Biochemist: The target is a DUF4924 domain-containing protein from Cytophagales, and the binder is a 93-residue minibinder.

Target: MKKLAAKKKQQNIGEYIVYMYQMEDLLRSYQFNMDEVSQYVVSHYPVTPDEKKEITGWFETLSKDMQEEGIQETGHLKATQQEVQKLAEIHWELLKTDKDYFSIYNEAKPHVIASIMAAEGQDIGHEIQICINGVYGLLLCRLTGKKLTSEQEKAAQAFGKVLSYLNLVYMDRNRQVPQG

Starting design: SLEERLDIYQELFHLLVYLFVELIKARVDLTVDVVYDTFKSAVDIYKLDIKDPEFVALLQGLMNLVKANYKKYYGSDKKITIVLEKAKKRLNS

The two are predicted to dock like this:
Amino acid sequence: MKKLAAKKKQQNIGEYIVYMYQMEDLLRSYQFNMDEVSQYVVSHYPVTPDEKKEITGWFETLSKDMQEEGIQETGHLKATQQEVQKLAEIHWELLKTDKDYFSIYNEAKPHVIASIMAAEGQDIGHEIQICINGVYGLLLCRLTGKKLTSEQEKAAQAFGKVLSYLNLVYMDRNRQVPQG
Amino acid sequence: SLEERLDIYQELFHLLVYLFVELIKARVDLTVDVVYDTFKSAVDIYKLDIKDPEFVALLQGLMNLVKANYKKYYGSDKKITIVLEKAKKRLNS
Repeated sequence: MKKLAAKKKQQNIGEYIVYMYQMEDLLRSYQFNMDEVSQYVVSHYPVTPDEKKEITGWFETLSKDMQEEGIQETGHLKATQQEVQKLAEIHWELLKTDKDYFSIYNEAKPHVIASIMAAEGQDIGHEIQICINGVYGLLLCRLTGKKLTSEQEKAAQAFGKVLSYLNLVYMDRNRQVPQG
Repeated sequence: SLEERLDIYQELFHLLVYLFVELIKARVDLTVDVVYDTFKSAVDIYKLDIKDPEFVALLQGLMNLVKANYKKYYGSDKKITIVLEKAKKRLNS
């Protein structure tokens, strides 16, 4: 769990953010009751007892952090949102400086606008937060067996392209990743 | 690789746990079709081999988890056990 999160952060920052959102939502489902998380979730993992202890310890850390940050019902871990902000800053720079990225974002833009209109004045964050929320929400929808509409498929694809491009730039800048 | 498959399984297990727990809490009718569609979607999205022993172990762990949570909220796991076994059987056919 913790090692997988660290690996995702190194390889695909968009997947890391979505993975952390999944952890937050699971803890909310059990109302941060760690005895229930241990009994009803961790005990059923097909892993060793030592691995179960590591998983439980990591959930306990996340639970503590979420409660200290006051995000028991809504919101996201501050450390995770710092990465979202880094992606947004890259996005705003690339819109001015990268013609290929501009074209990629223009494919997503109608779907971003549609999300804003559907929110009817609620604050749903900036366009990169919307892309992340869209990818996560559409994944959950697909996993329930629902067929996405043609418009939803286009949105998922467009949001995914935005996040994939931002990940490549993020990885290059953050680690000075070798070309290749 | 085995490590990459195990990473996918860990992520998928967690996500499916969340989905089933929320469906149970919301009192959604967990029919064979609903459960099968979820299993099938997971296999298709993550391009899983349903005969991989690690997937078989994941699926069994998930079914046990769903039964335990269903019993917690409904008082019995008898109905959901039948549903899960039928959905698993359909997935493997």

How does the binder sit?

Structural biologist: The structures and binding effects are all computed, not measured, and may be mistaken. The binder's first helix supplies most of the interface, running from salt bridges with target K7 and K8, past L26, to hydrogen bonds with S29. Helix 2 lies against target L139, R142 and L143, while helix 3 covers target Y40, V41 and H44.

Biochemist: Would you call the binder mutation H14F beneficial, detrimental or neutral?

Structural biologist: Beneficial, by a large predicted margin. In helix 1, H14 touches target M1, Q22, M23, L26 and F59 and hydrogen-bonds to Y45. Phenylalanine gives up that bond and the Q22 and M23 contacts, settling among target M1, L26, V41, Y45 and F59. This largely nonpolar pocket probably prefers a ring with no polar nitrogens to bury. Binder A57 also reaches target P46. H14F is carried forward as the best design so far.

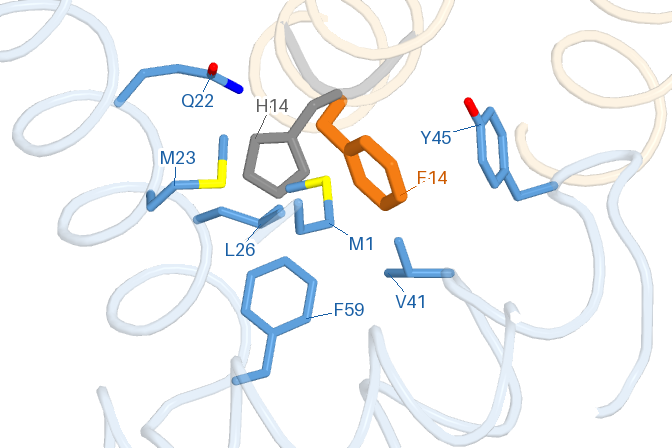
H14F among target M1, L26, V41, Y45 and F59, with the old side chain gray, the new one orange and target residues blue. Here and below, any dashes link polar atoms that lie close in one sampled model; the discussion ignores those that don't recur across predictions.

Biochemist: Is adding I45V an upgrade?

Structural biologist: No, more of a sidegrade in the prediction. I45, in helix 2, rests against target L139, R142 and L143, whereas the shorter valine reaches only R142. Those leucine contacts seem dispensable, but with nothing gained, I45 stays.

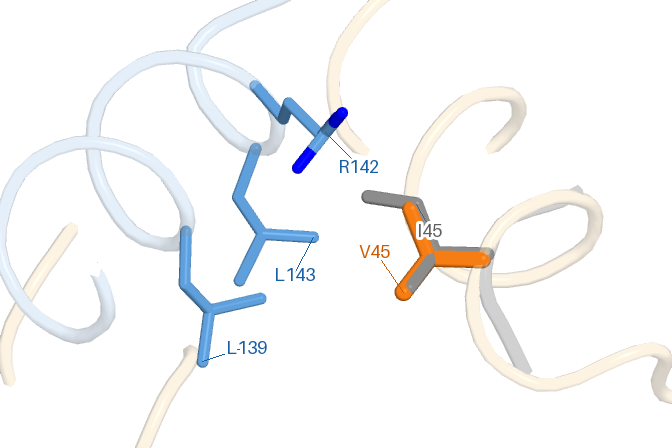
I45V beside target L139, R142 and L143.

Biochemist: Does Q10F reduce affinity for the target?

Structural biologist: Yes, it reduces the predicted affinity. Q10, in helix 1, hydrogen-bonds to the backbone of target M1 and touches M1, L4 and Y45. Phenylalanine keeps those neighbors and adds target I55, but cannot form the bond. That loss may outweigh the extra nonpolar contact, so Q10 stays.

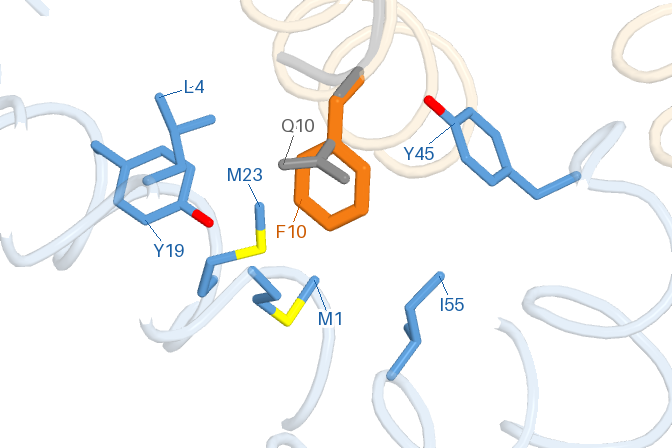
Q10F with target M1, L4, Y45 and I55.

Biochemist: Should L15V be avoided?

Structural biologist: Not necessarily; it is predicted to be neutral. L15, in helix 1, meets target Q22, L139 and L143. Valine loses L139, while binder F14 picks up target M23. A smaller side chain appears sufficient, though it is not adopted.

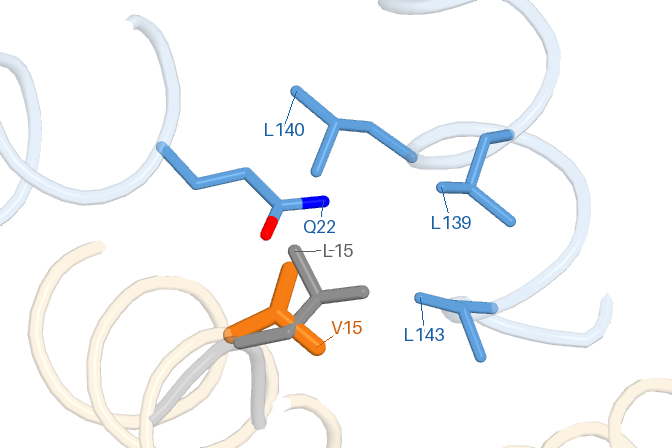
L15V near target Q22, L139 and L143.

Biochemist: Does T38Y make the association less stable?

Structural biologist: No, modelled stability is about the same. T38, in helix 2, hydrogen-bonds to the backbone of target L143; tyrosine instead leans against L143 and T144. Nearby contacts shuffle, and binder S41 gains a hydrogen bond to the backbone of target G145. The gains and losses may cancel, and T38 stays.

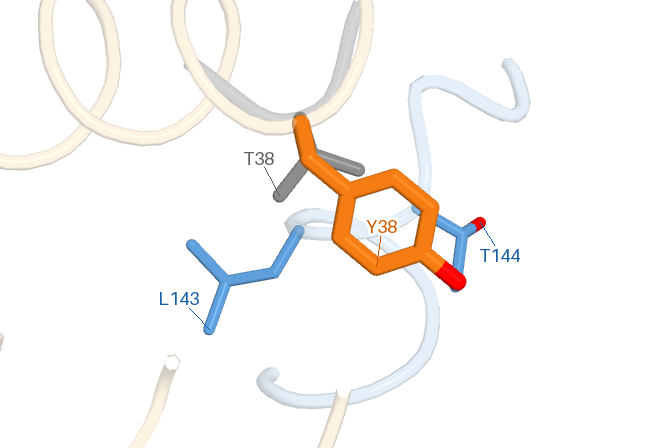
T38Y beside target L143 and T144.

Biochemist: Is L15R likely to reinforce the interaction?

Structural biologist: No, it is expected to leave it as is. Arginine retains leucine's contacts with target Q22, L139 and L143 and adds L140, plausibly through its long hydrocarbon stem. Its charge finds no salt bridge, and binder T38 loses its bond to target L143. L15 remains.

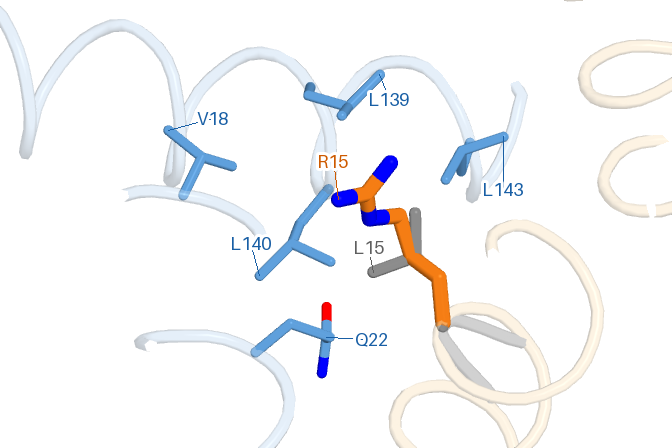
L15R with target Q22, L139, L140 and L143.

Biochemist: Which label fits E11Q: beneficial, detrimental or neutral?

Structural biologist: Neutral, as computed. This helix 1 residue exchanges a salt bridge with target K8 for a hydrogen bond, and still lies against target Y19. A polar partner seems enough for that lysine. The best design so far still carries only H14F.

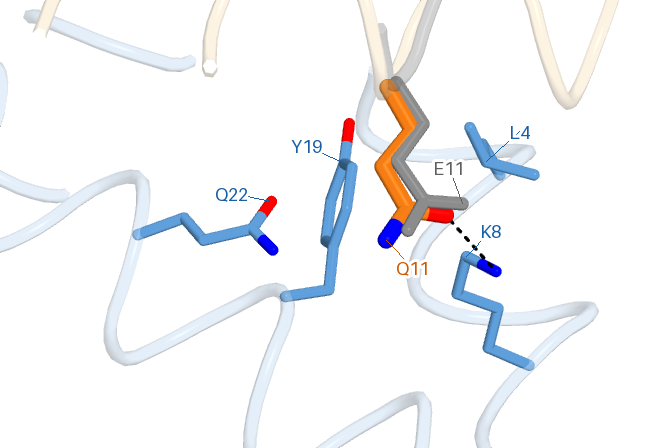
E11Q near target K8 and Y19.

Biochemist: Is Q10E an upgrade?

Structural biologist: No, a predicted sidegrade. Glutamate preserves the bond to the target's M1 backbone and the contacts with M1, L4 and Y45, which fits the idea that phenylalanine suffers from losing that bond. An added hydrogen bond to target Y19 brings no clear benefit, so Q10 stays.

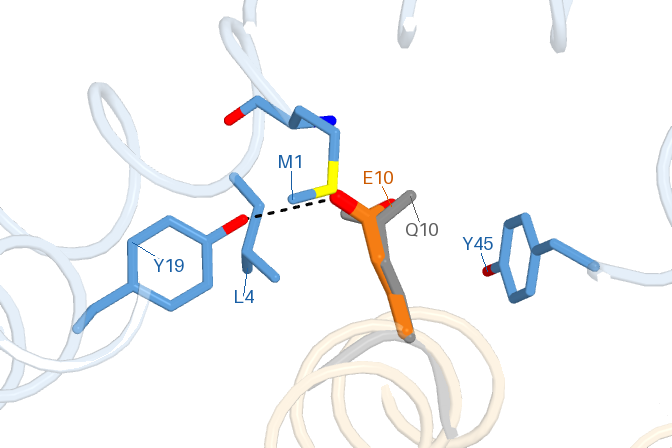
Q10E with target M1, L4, Y19 and Y45.

Biochemist: Does L65A reduce affinity?

Structural biologist: No, it raises the predicted affinity. L65, in helix 3, touches target Y40, V41 and H44, and alanine retains only H44. Meanwhile, binder F13, F14 and Y18 gain contacts with target V41, M23 and S29, respectively, although binder L15 and L58 draw away from target L139 and Y45. Removing bulk may let helix 1 seat better. The best design so far becomes H14F+L65A.

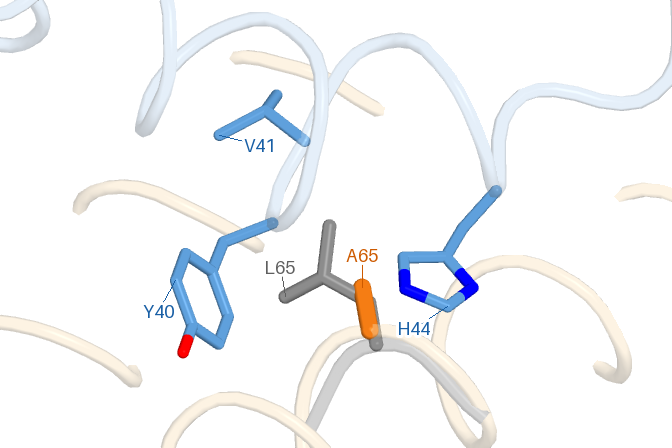
L65A beside target Y40, V41 and H44.

Biochemist: On that background, should L58V be avoided?

Structural biologist: Not necessarily; modelled binding hardly moves. L58, in helix 3, only grazes target Y45 and P46, while valine rests against P46. That contact may be too peripheral to matter, and the mutation is not kept.

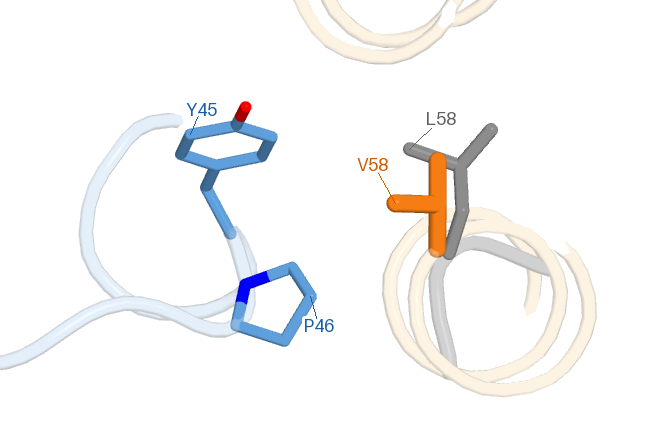
L58V near target Y45 and P46.

Biochemist: Does L58F destabilize the association?

Structural biologist: No, predicted stability is about the same. Where leucine brushes target Y45 and P46, the ring just skims P46. Neither a smaller nor a larger side chain helps, so L58 stays.

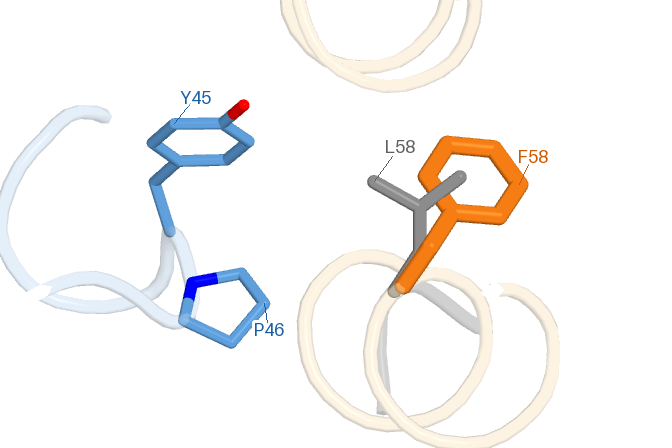
L58F near target Y45 and P46.

Biochemist: Is the interaction likely to be reinforced by D37E?

Structural biologist: No, the prediction leaves it as is. Either acid at this helix 2 position makes only glancing contact with target G145, so the extra length seems to find nothing useful. D37 remains.

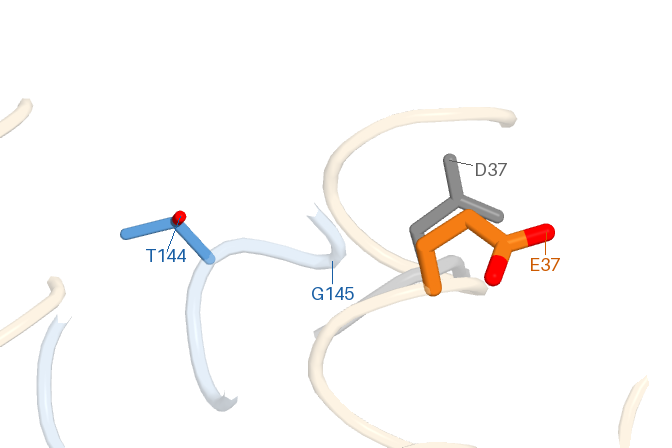
D37E near target T144 and G145.

Biochemist: Is T38I beneficial, detrimental or neutral?

Structural biologist: It is predicted to be neutral. Isoleucine trades the hydrogen bond to the target's L143 backbone for contact with T144. As with tyrosine, that bond looks replaceable, but T38 is retained.

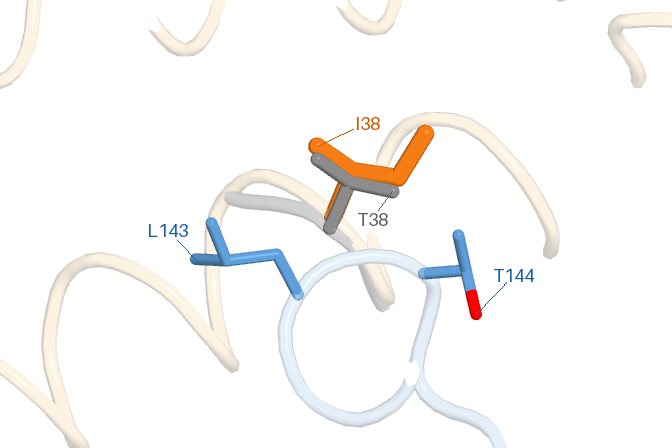
T38I beside target L143 and T144.

Biochemist: Would K25R be an upgrade?

Structural biologist: No, it is computed to be a sidegrade. K25, in helix 1, hydrogen-bonds to the backbone of target S29. Arginine simply lies against that serine, and binder Y18 loses its own contact there. Either long, basic side chain seems acceptable, and K25 stays.

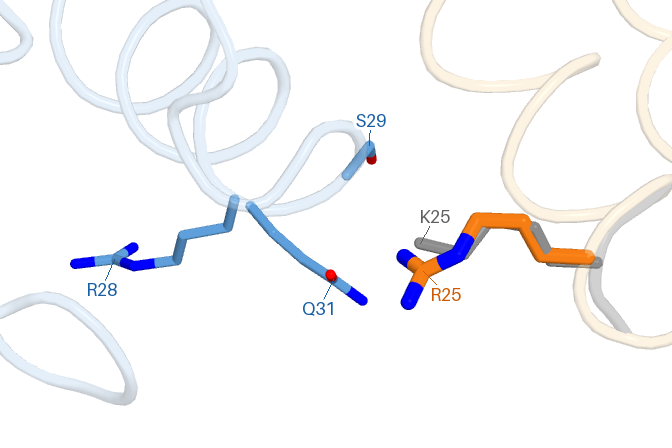
K25R with target R28, S29 and Q31.

Biochemist: Does N64D lower affinity?

Structural biologist: No, predicted affinity stays about level. Both side chains sit against target H44 from helix 3, and the new charge forms no salt bridge. The mutation is not carried forward.

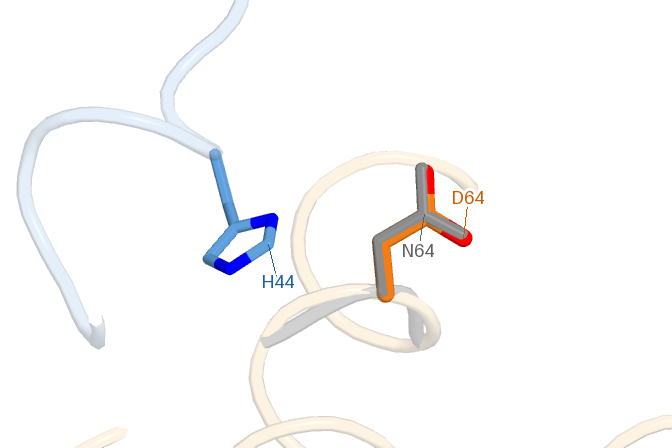
N64D beside target H44.

Biochemist: Which design is best overall?

Structural biologist: H14F+L65A, which is predicted to bind far better than the start and has a confidently modelled interface.

Final design: SLEERLDIYQELFFLLVYLFVELIKARVDLTVDVVYDTFKSAVDIYKLDIKDPEFVALLQGLMNAVKANYKKYYGSDKKITIVLEKAKKRLNS

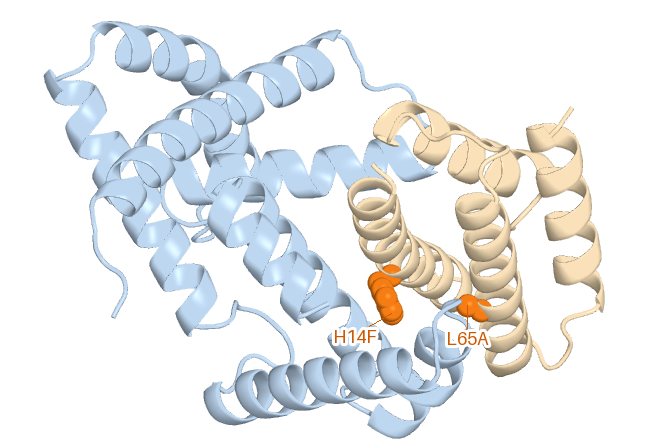
The whole final complex, with the target pale blue, the binder pale orange and the side chains of H14F+L65A as orange spheres.

Biochemist: So what does this target want from a binder?

Structural biologist: The predictions chiefly favor a nonpolar ring at binder position 14, in the pocket around target L26, V41, Y45 and F59. They also favor a small side chain at 65, facing target H44, and a hydrogen-bonding glutamine or glutamate at 10 for the target's M1 backbone.

Around these, binder F13, V17, Y18 and L19 provide hydrophobic contact, E3, D7 and K72 form salt bridges, and E22 and N69 make hydrogen bonds, though no mutation here tests their importance. Binder positions 11, 15, 25, 37, 38, 45, 58 and 64 tolerate the replacements tried without clear gain. The predictions argue against histidine at 14, leucine's bulk at 65, and trading the polar side chain at 10 for phenylalanine.